# Editing an antibody Fv against a 2Fe-2S cluster binding protein

Our target was a 2Fe-2S iron-sulfur cluster binding domain-containing protein from Chitinophagaceae: MYTIIVSFTDKKSPLQLKRIAAGQTLLEVLLNDDVNIRHDCGGVCHCTTCHIYIEKGGNFLEEPSKRETDFLKKVAQRKPESRLACQCLLLAGKGEITVRLPDGE

Our starting binder was this antibody Fv: VH: QVQLQESGPGLVAPSQSLSITCTVSGFSLTKLQINWVRQPPGKGLEWLGMIFGNGNTAYNSALKSRLSISKDNSKSQVFLKMNSLHTDDTARYYCARGKISTGMYWGQGTTLTVSS VL: DIVLTQSPASLSASVGETVTITCRASGNVRRRIAWYQQKQGKSPQLLVYYASILADGVPSRFSGSGSGTQYSLKINSLQPDDFGSYYCQHYYDSTWTFGGGTKLEIK

This is the structural model for those sequences.
């Protein structure tokens, strides 16, 4: 089981999502908790709108594919910790992951 | 609790159009995606397309010119339309709820026969 | 589009036997493979997703494995209720495709 700490660039209060099971993506975790995150392609790695920053615990996530990496090059606010939430599959294990959403859009 | 139910015309003549409705309950169409899949008698499964929670669509590339998927979120309904039918379109048509990282949960399907 | 080649197309086995069905993808699908069981006259039912995660309520005698382009479904200690058709499916990109199916029949 994972704990996901969600922070926001637009200074909303952080969320703590507890007892999150492996085998799902961070996009699904966020949508299940009604976090407002764009996903224009529907979560199939054909857009950049589910962009997030992984601030801690990236080792608990499936490594980026070449396709994800190529799409991330299109993100104007890209940082080394940038990921596409739809590609951040939670691997088997437990721990704490800290993610930050960019601005509200 | 979660249910998907397909309804359609049953029998349609060649060259006409198909319209099938998928009525869902137990979840919101704004959050999850709906897939359409068909199965000709005695044959395998063929994915037709999907509609995402935000209303965007994707289609099987071989059938894209004949397909249209739409929905009405307030009525919990998803619509499959297919033009220019021929006898090879005879199949059982399913709607299925998908999640982004998981497979599909299926309705019971409805049979379409294309015959003169 | 990624093509899934499923084998064998049909398989005969006895209750209590162990069987393995394979699914080969024409490109790397990064474990975005689901397996479905379809009993005659019924809708497909999800067995496995992400190559190896069992869907809720699926018995542990089912197991999935694989990575890259090679995937398999294993059924240990076959039960009478396990006979039917099995399909693999990828959901790696926006065009989802199915394998050709495997019909599992009682010997």
């Amino acid at each position: 089981m994972y704990t996901i700490i969600v922070s926001f660039t637009d200074k909303k209060s952080p969320l703590q999502l507890k007892r999150i099971a492996a085998g799902q993506t961070l996009l699904e975790v966020l949508l299940n908790d009604d976090v407002n995150i764009r996903h224009d392609c529907g979560g199939v790695c054909h857009c950049t709108t589910c962009h997030i920053y992984i601030e801690k615990g990236g080792n608990f996530l499936e490594e980026p594919s070449k396709r994800e990496t190529d799409f991330l090059k299109k993100v104007a606010q890209r940082k080394p910790e940038s990921r596409l939430a739809c590609q951040c599959l939670l691997l088997a294990g437990k721990g704490e992951i800290t993610v930050r959403l960019p601005d509200g859009e | 609790q979660v249910q998907l139910q397909e309804s359609g015309p049953g029998l349609v003549a060649p060259s006409q159009s198909l319209s099938i409705t998928c009525t869902v309950s137990g979840f919101s169409l704004t959050k999850l995606q709906i897939n359409w899949v068909r199965q000709p008698p005695g044959k395998g499964l063929e994915w037709l397309g999907m509609i995402f929670g935000n209303g965007n669509t994707a289609y099987n590339s071989a059938l894209k010119s004949r397909l249209s998927i739409s929905k009405d979120n307030s009525k919990s309904q998803v619509f499959l339309k297919m033009n220019s039918l021929h006898t090879d379109d005879t199949a059982r048509y399913y709607c299925a709820r998908g999640k982004i990282s998981t497979g599909m949960y299926w309705g019971q399907g409805t049979t379409l026969t294309v015959s003169s | 589009d990624i093509v899934l080649t499923q084998s064998p197309a049909s398989l005969s086995a006895s209750v209590g036997e162990t069987v393995t069905i394979t699914c080969r993808a024409s490109g790397n699908v990064r474990r975005r493979i689901a397996w479905y069981q379809q009993k005659q006259g019924k809708s497909p039912q999800l067995l496995v997703y992400y190559a190896s995660i069992l869907a809720d309520g699926v018995p542990s005698r089912f197991s999935g494995s694989g990575s890259g382009t090679q995937y398999s479904l294993k059924i240990n200690s076959l039960q009478p209720d396990d006979f039917g058709s099995y399909y693999c499916q990828h959901y790696y990109d926006s065009t989802w495709t199915f394998g050709g199916g495997t019909k599992l029949e009682i010997k």

Let's walk around the site, numbering each chain sequentially. Heavy-chain I100 lay against target L27, E28 and G43, and its neighbor S101 hydrogen-bonded to E28. Heavy-chain F52 covered target C41 and G42, while heavy-chain N54 and N56 bonded to the backbone of target D40. Salt bridges joined heavy-chain K31 to target D34, and light-chain R30 and R32 to target E62.

All the structures and binding outcomes here were computed, not measured. Each step began from the best design so far, which I'll call the baseline.

1. The bottom line on heavy-chain K31N, G98V and I100F with light-chain D93Y was much poorer predicted binding. The edits removed the charge that had paired with target D34 and enlarged two CDR-H3 residues, including the isoleucine beside target L27. Crowding was plausible, but the variant could not be placed reliably, and no single edit could be blamed.

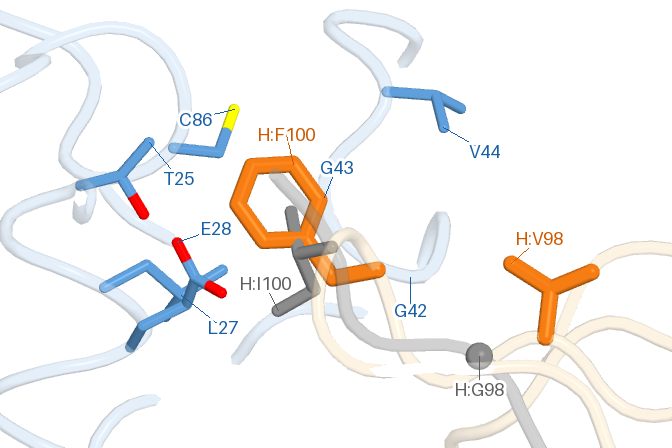
Heavy-chain I100F and G98V, with old side chains in gray and new ones in orange, near target L27, E28 and G43 in blue. Here and below, any dashes link polar atoms that lie close in one sampled model; the text counts only contacts that most of the models share.

2. So, heavy-chain I100H versus the baseline: the variant was predicted to bind more weakly. Isoleucine had offered a nonpolar surface to target L27, E28 and G43, whereas histidine yielded no dependable arrangement. I would infer that a flat, polar ring suited this patch less well than an aliphatic chain.

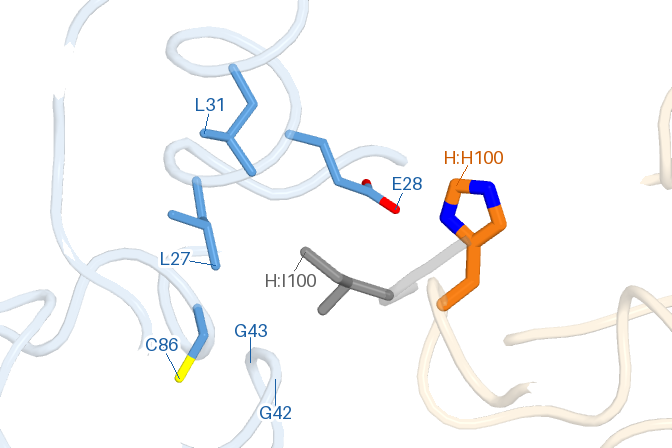
Heavy-chain I100H among target L27, E28, L31 and G43.

3. Introduced into the baseline, heavy-chain K31R, F52Q and N56H with light-chain S94V produced a loss in computed binding. Arginine preserved the charge facing target D34, but polar glutamine replaced the ring over target C41 and G42, and histidine replaced an asparagine bonded to target D40. The new contacts were too uncertain to tell us which mattered.

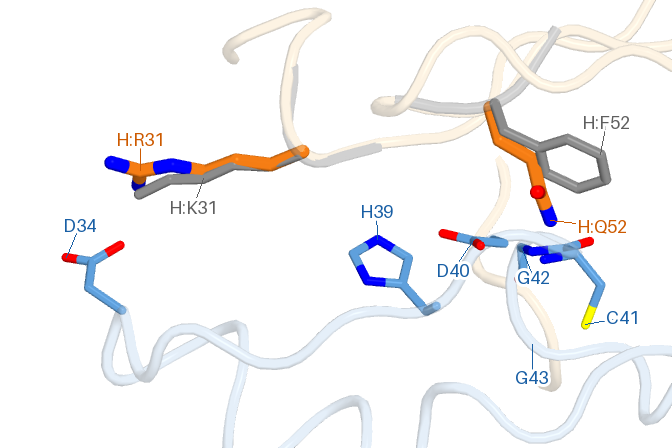
Heavy-chain F52Q and K31R, overlaid on the baseline's pose, near target D34, C41 and G42.

4. In the variant with heavy-chain N54D and I100F plus light-chain D93I and T95P, the binder's modelled hold was weaker. Heavy-chain N54 had bonded to the backbone of target D40, so an aspartate there might have been repelled by that acid. The ring in CDR-H3 or the stiff proline in CDR-L3 could also have contributed, and no trustworthy structure emerged to settle it.

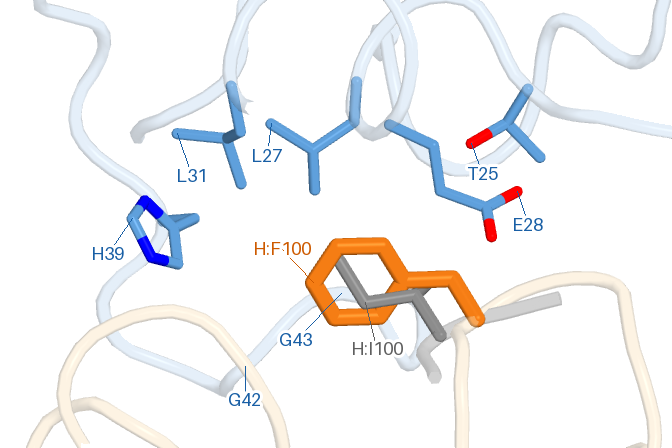
Heavy-chain I100F beside target L27, E28, L31 and H39.

5. If heavy-chain K31N, F52Y and T102S were made along with light-chain R30I, the binder was expected to bind far worse. Two salt-bridge partners disappeared, those for target D34 and E62, and light-chain R30 had also reached target E63 and S65. Losing positive charge opposite these acids was a reasonable suspect, although the edits came together and the complex was left undefined.

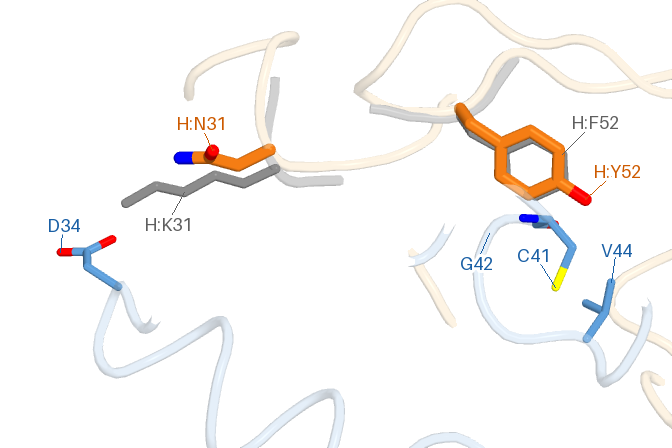
Heavy-chain F52Y and K31N, superimposed on the baseline's pose, with target D34, C41, G42 and V44.

6. For heavy-chain S101D, the bottom line was poorer predicted binding. Serine had hydrogen-bonded to target E28 through both backbone and side chain. The aspartate's contacts could not be established, but exchanging a hydroxyl donor for a negative charge beside a glutamate probably created repulsion. The starting design was still our baseline.

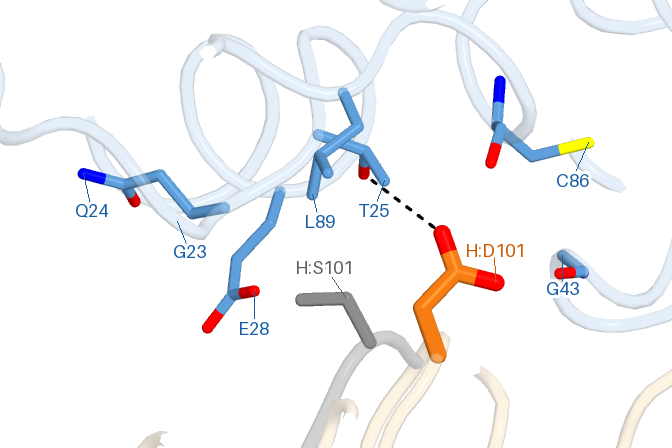
Heavy-chain S101D near target Q24, T25 and E28.

7. So, heavy-chain F52L and I100L with light-chain Y49M and S94V, against the baseline: the variant bound tighter in the prediction. Heavy-chain L100 kept target L27 and traded E28 and G43 for L31, H39 and G42. Heavy-chain L52 retained only target G42, and heavy-chain N54 lost its bond to target D40. Light-chain V94 settled against target H46, which serine had merely grazed, and light-chain D93 gained a hydrogen bond to that histidine. Light-chain M49 made no lasting contact, where tyrosine had brushed target G23. Better nonpolar fit might explain the gain, though no edit could take sole credit. All four were carried forward.

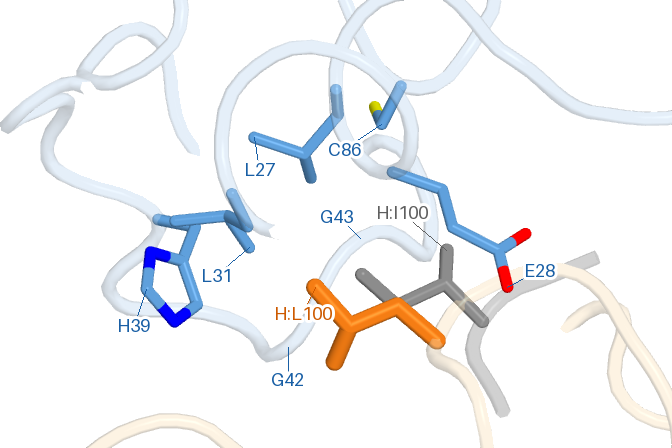
Heavy-chain I100L among target L27, L31, H39 and G42.

8. Added to this new baseline, heavy-chain L100Y with light-chain Y50R, D93L and W96M produced a large loss in modelled binding. Heavy-chain Y100 kept target L31 and G42 but lost L27 and H39. Light-chain R50 still met target L89 but gave up the hydrogen bond to E62. Light-chain L93 lay against target R67, without the aspartate's salt bridge to it or bond to H46, and light-chain M96 lost a faint contact with target V44. Light-chain Y92 and I53 also let go of target R67 and G23, respectively, so the damage appeared widespread.

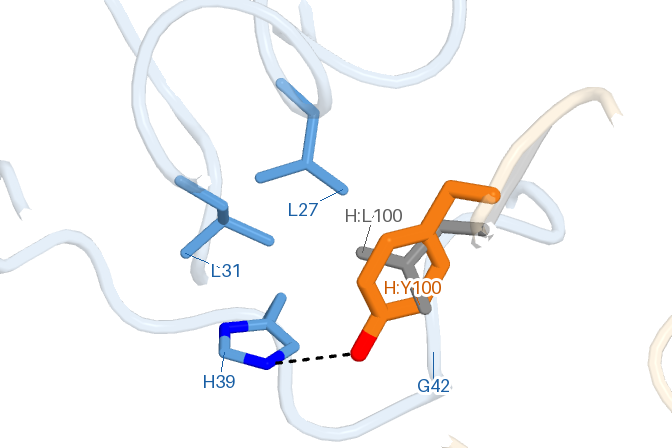
Heavy-chain L100Y with target L27, L31, H39 and G42.

9. In the light-chain Y92R variant, the predicted hold on the target was far weaker. Tyrosine had rested against target R67 while its backbone hydrogen-bonded to that residue. No convincing complex emerged with arginine, but putting one positive charge beside another was a likely cause.

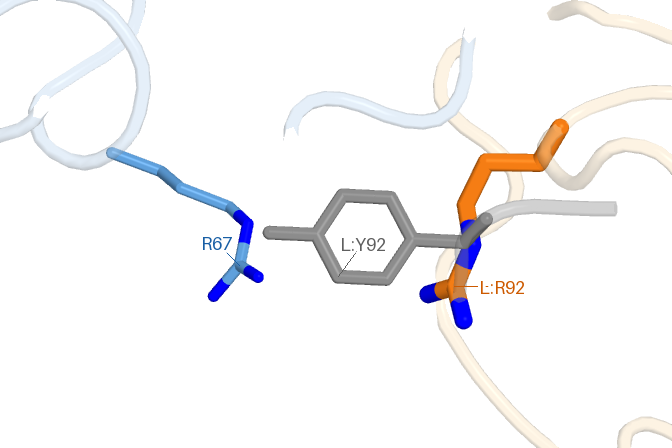
Light-chain Y92R beside target R67.

10. If light-chain Y91F was made, the binder was expected to bind better, and this edit joined the baseline. Both rings only skimmed target V44, so direct contacts did not explain the gain. Elsewhere, heavy-chain L52 picked up target C41, and heavy-chain N54 formed a hydrogen bond to target D40. Removing the hydroxyl may have let the loops settle differently.

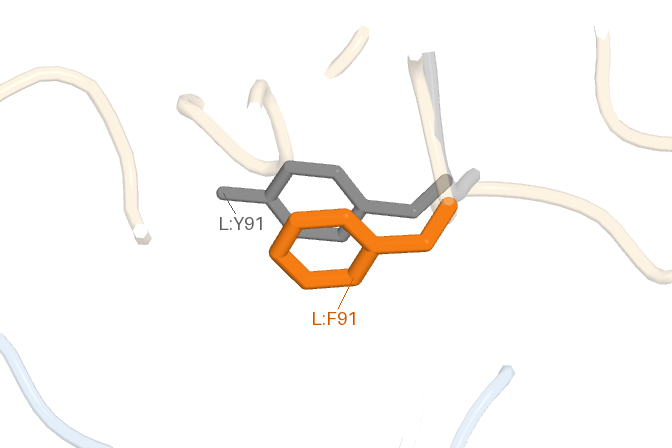
Light-chain Y91F, with no target residue near enough to be drawn.

11. The bottom line on light-chain Y92R, now with F91 next door, was poorer computed binding. Arginine made no persistent contact, forfeiting both the packing and the backbone hydrogen bond with target R67. Notice that even a bond made by the backbone could depend on the side chain attached to it.

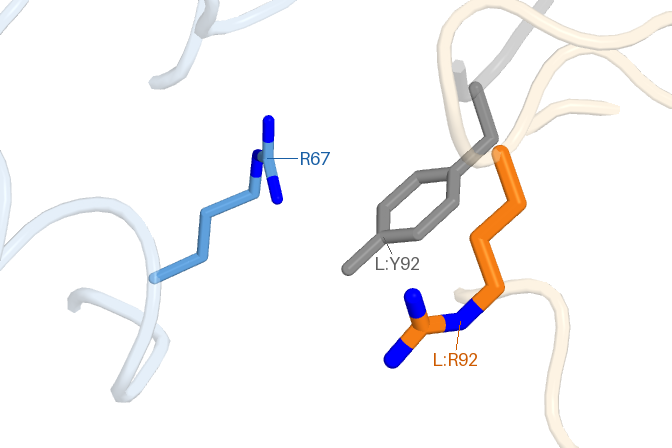
Light-chain Y92R and target R67 in close-up.

12. So, light-chain F91W versus the baseline: the variant was predicted to bind far more weakly. The faint contact with target V44 vanished and the binder shifted, separating light-chain Y92 from target R67 and breaking the bond between heavy-chain N54 and target D40. Phenylalanine had now outperformed both tyrosine and tryptophan, which suggested limited room at this position.

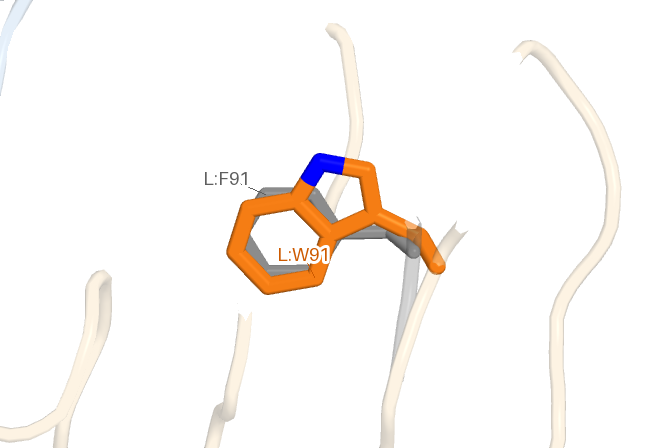
Light-chain F91W, with the old binder laid onto the new pose and no target residue close enough to draw.

13. Introduced together, heavy-chain L52F and light-chain R31H, D93L and V94S produced a steep loss in predicted binding. Heavy-chain L52 had covered target C41 and G42, and light-chain V94 had covered target V44 and H46. Light-chain D93 had made only glancing contacts in this baseline, and light-chain R31 no regular ones. Without a credible placement of the variant, the loss could not be apportioned.

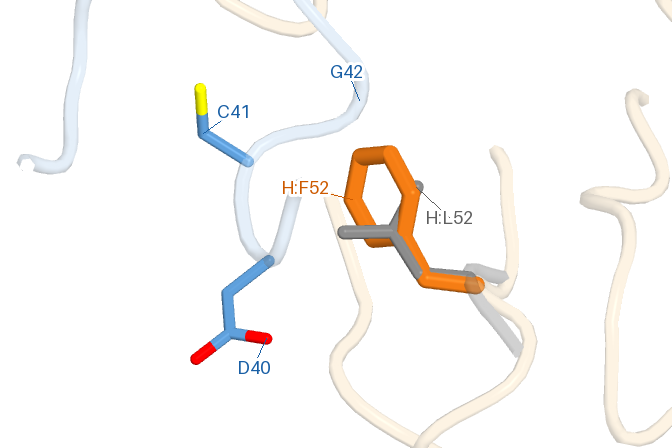
Heavy-chain L52F, overlaid on the baseline's pose, near target D40, C41 and G42.

14. With light-chain V94S alone, the binder's computed hold was weaker. Valine had nestled against target V44 and H46, while serine only brushed V44. Light-chain Y92 also lost target R67, although heavy-chain L100 gained contact with target L31. This isolated edit supported valine, probably because its branched, nonpolar side chain helped seat CDR-L3.

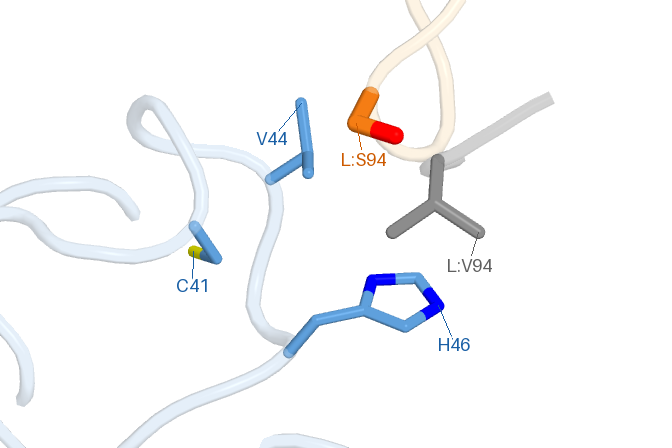
Light-chain V94S near target C41, V44 and H46.

15. If light-chain I53S was made, the binder was predicted to bind better, and the edit was kept. Serine sat against target G23 just as isoleucine had. Light-chain Y50 gained target Q24 and the backbone of heavy-chain K31 bonded to target H39, while light-chain V94 lost target H46. Perhaps the smaller side chain allowed a better overall fit, since the local contact alone offered no explanation.

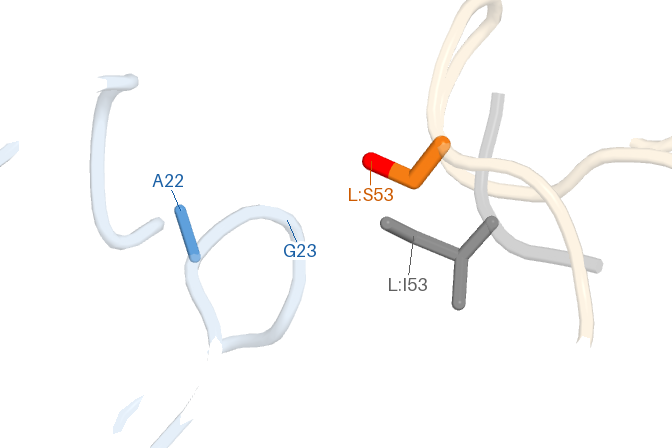
Light-chain I53S beside target A22 and G23.

The best design came from step 15 and was predicted to bind far better than the start, with moderate confidence in its modelled interface. It carried heavy-chain F52L and I100L and light-chain Y49M, I53S, Y91F and S94V.

Its sequence was: VH: QVQLQESGPGLVAPSQSLSITCTVSGFSLTKLQINWVRQPPGKGLEWLGMILGNGNTAYNSALKSRLSISKDNSKSQVFLKMNSLHTDDTARYYCARGKLSTGMYWGQGTTLTVSS VL: DIVLTQSPASLSASVGETVTITCRASGNVRRRIAWYQQKQGKSPQLLVMYASSLADGVPSRFSGSGSGTQYSLKINSLQPDDFGSYYCQHFYDVTWTFGGGTKLEIK

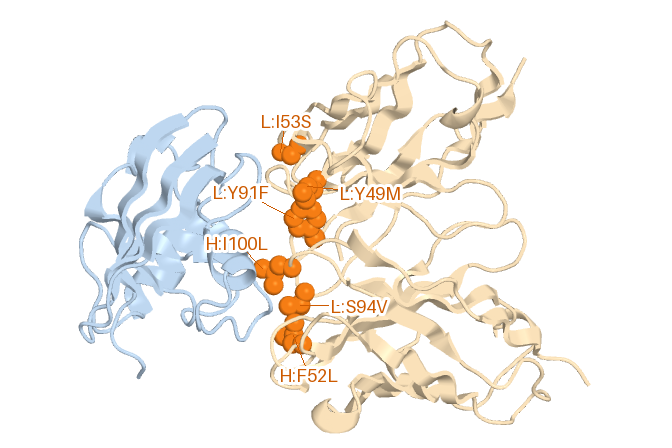
The whole final complex, with the target in pale blue, the binder in pale orange and the side chains changed from the start as orange spheres.

So what did this target want? On the heavy chain, the predictions favored leucine at 52, against target C41 and G42, and at 100, against target L27, though neither edit was tested alone. Heavy-chain K31 ended up contributing through its backbone, at target H39.

On the light chain, the favored design paired opposite charges: R30 and R32 with target E62, and D93 with target R67. Tyrosines supplied packing and hydrogen bonds, light-chain Y92 at target R67 and light-chain Y50 across target Q24, T25, E28 and L89. Single edits supported light-chain valine at 94, against target V44, phenylalanine at 91 and a small serine at 53.

The predictions argued against putting like charges together, as with aspartate at heavy-chain 101 or arginine at light-chain 92, and against tryptophan at light-chain 91 or serine at light-chain 94. Every variant with a ring at heavy-chain 100 also fared worse, although only histidine was tried by itself, so they favored keeping that position aliphatic.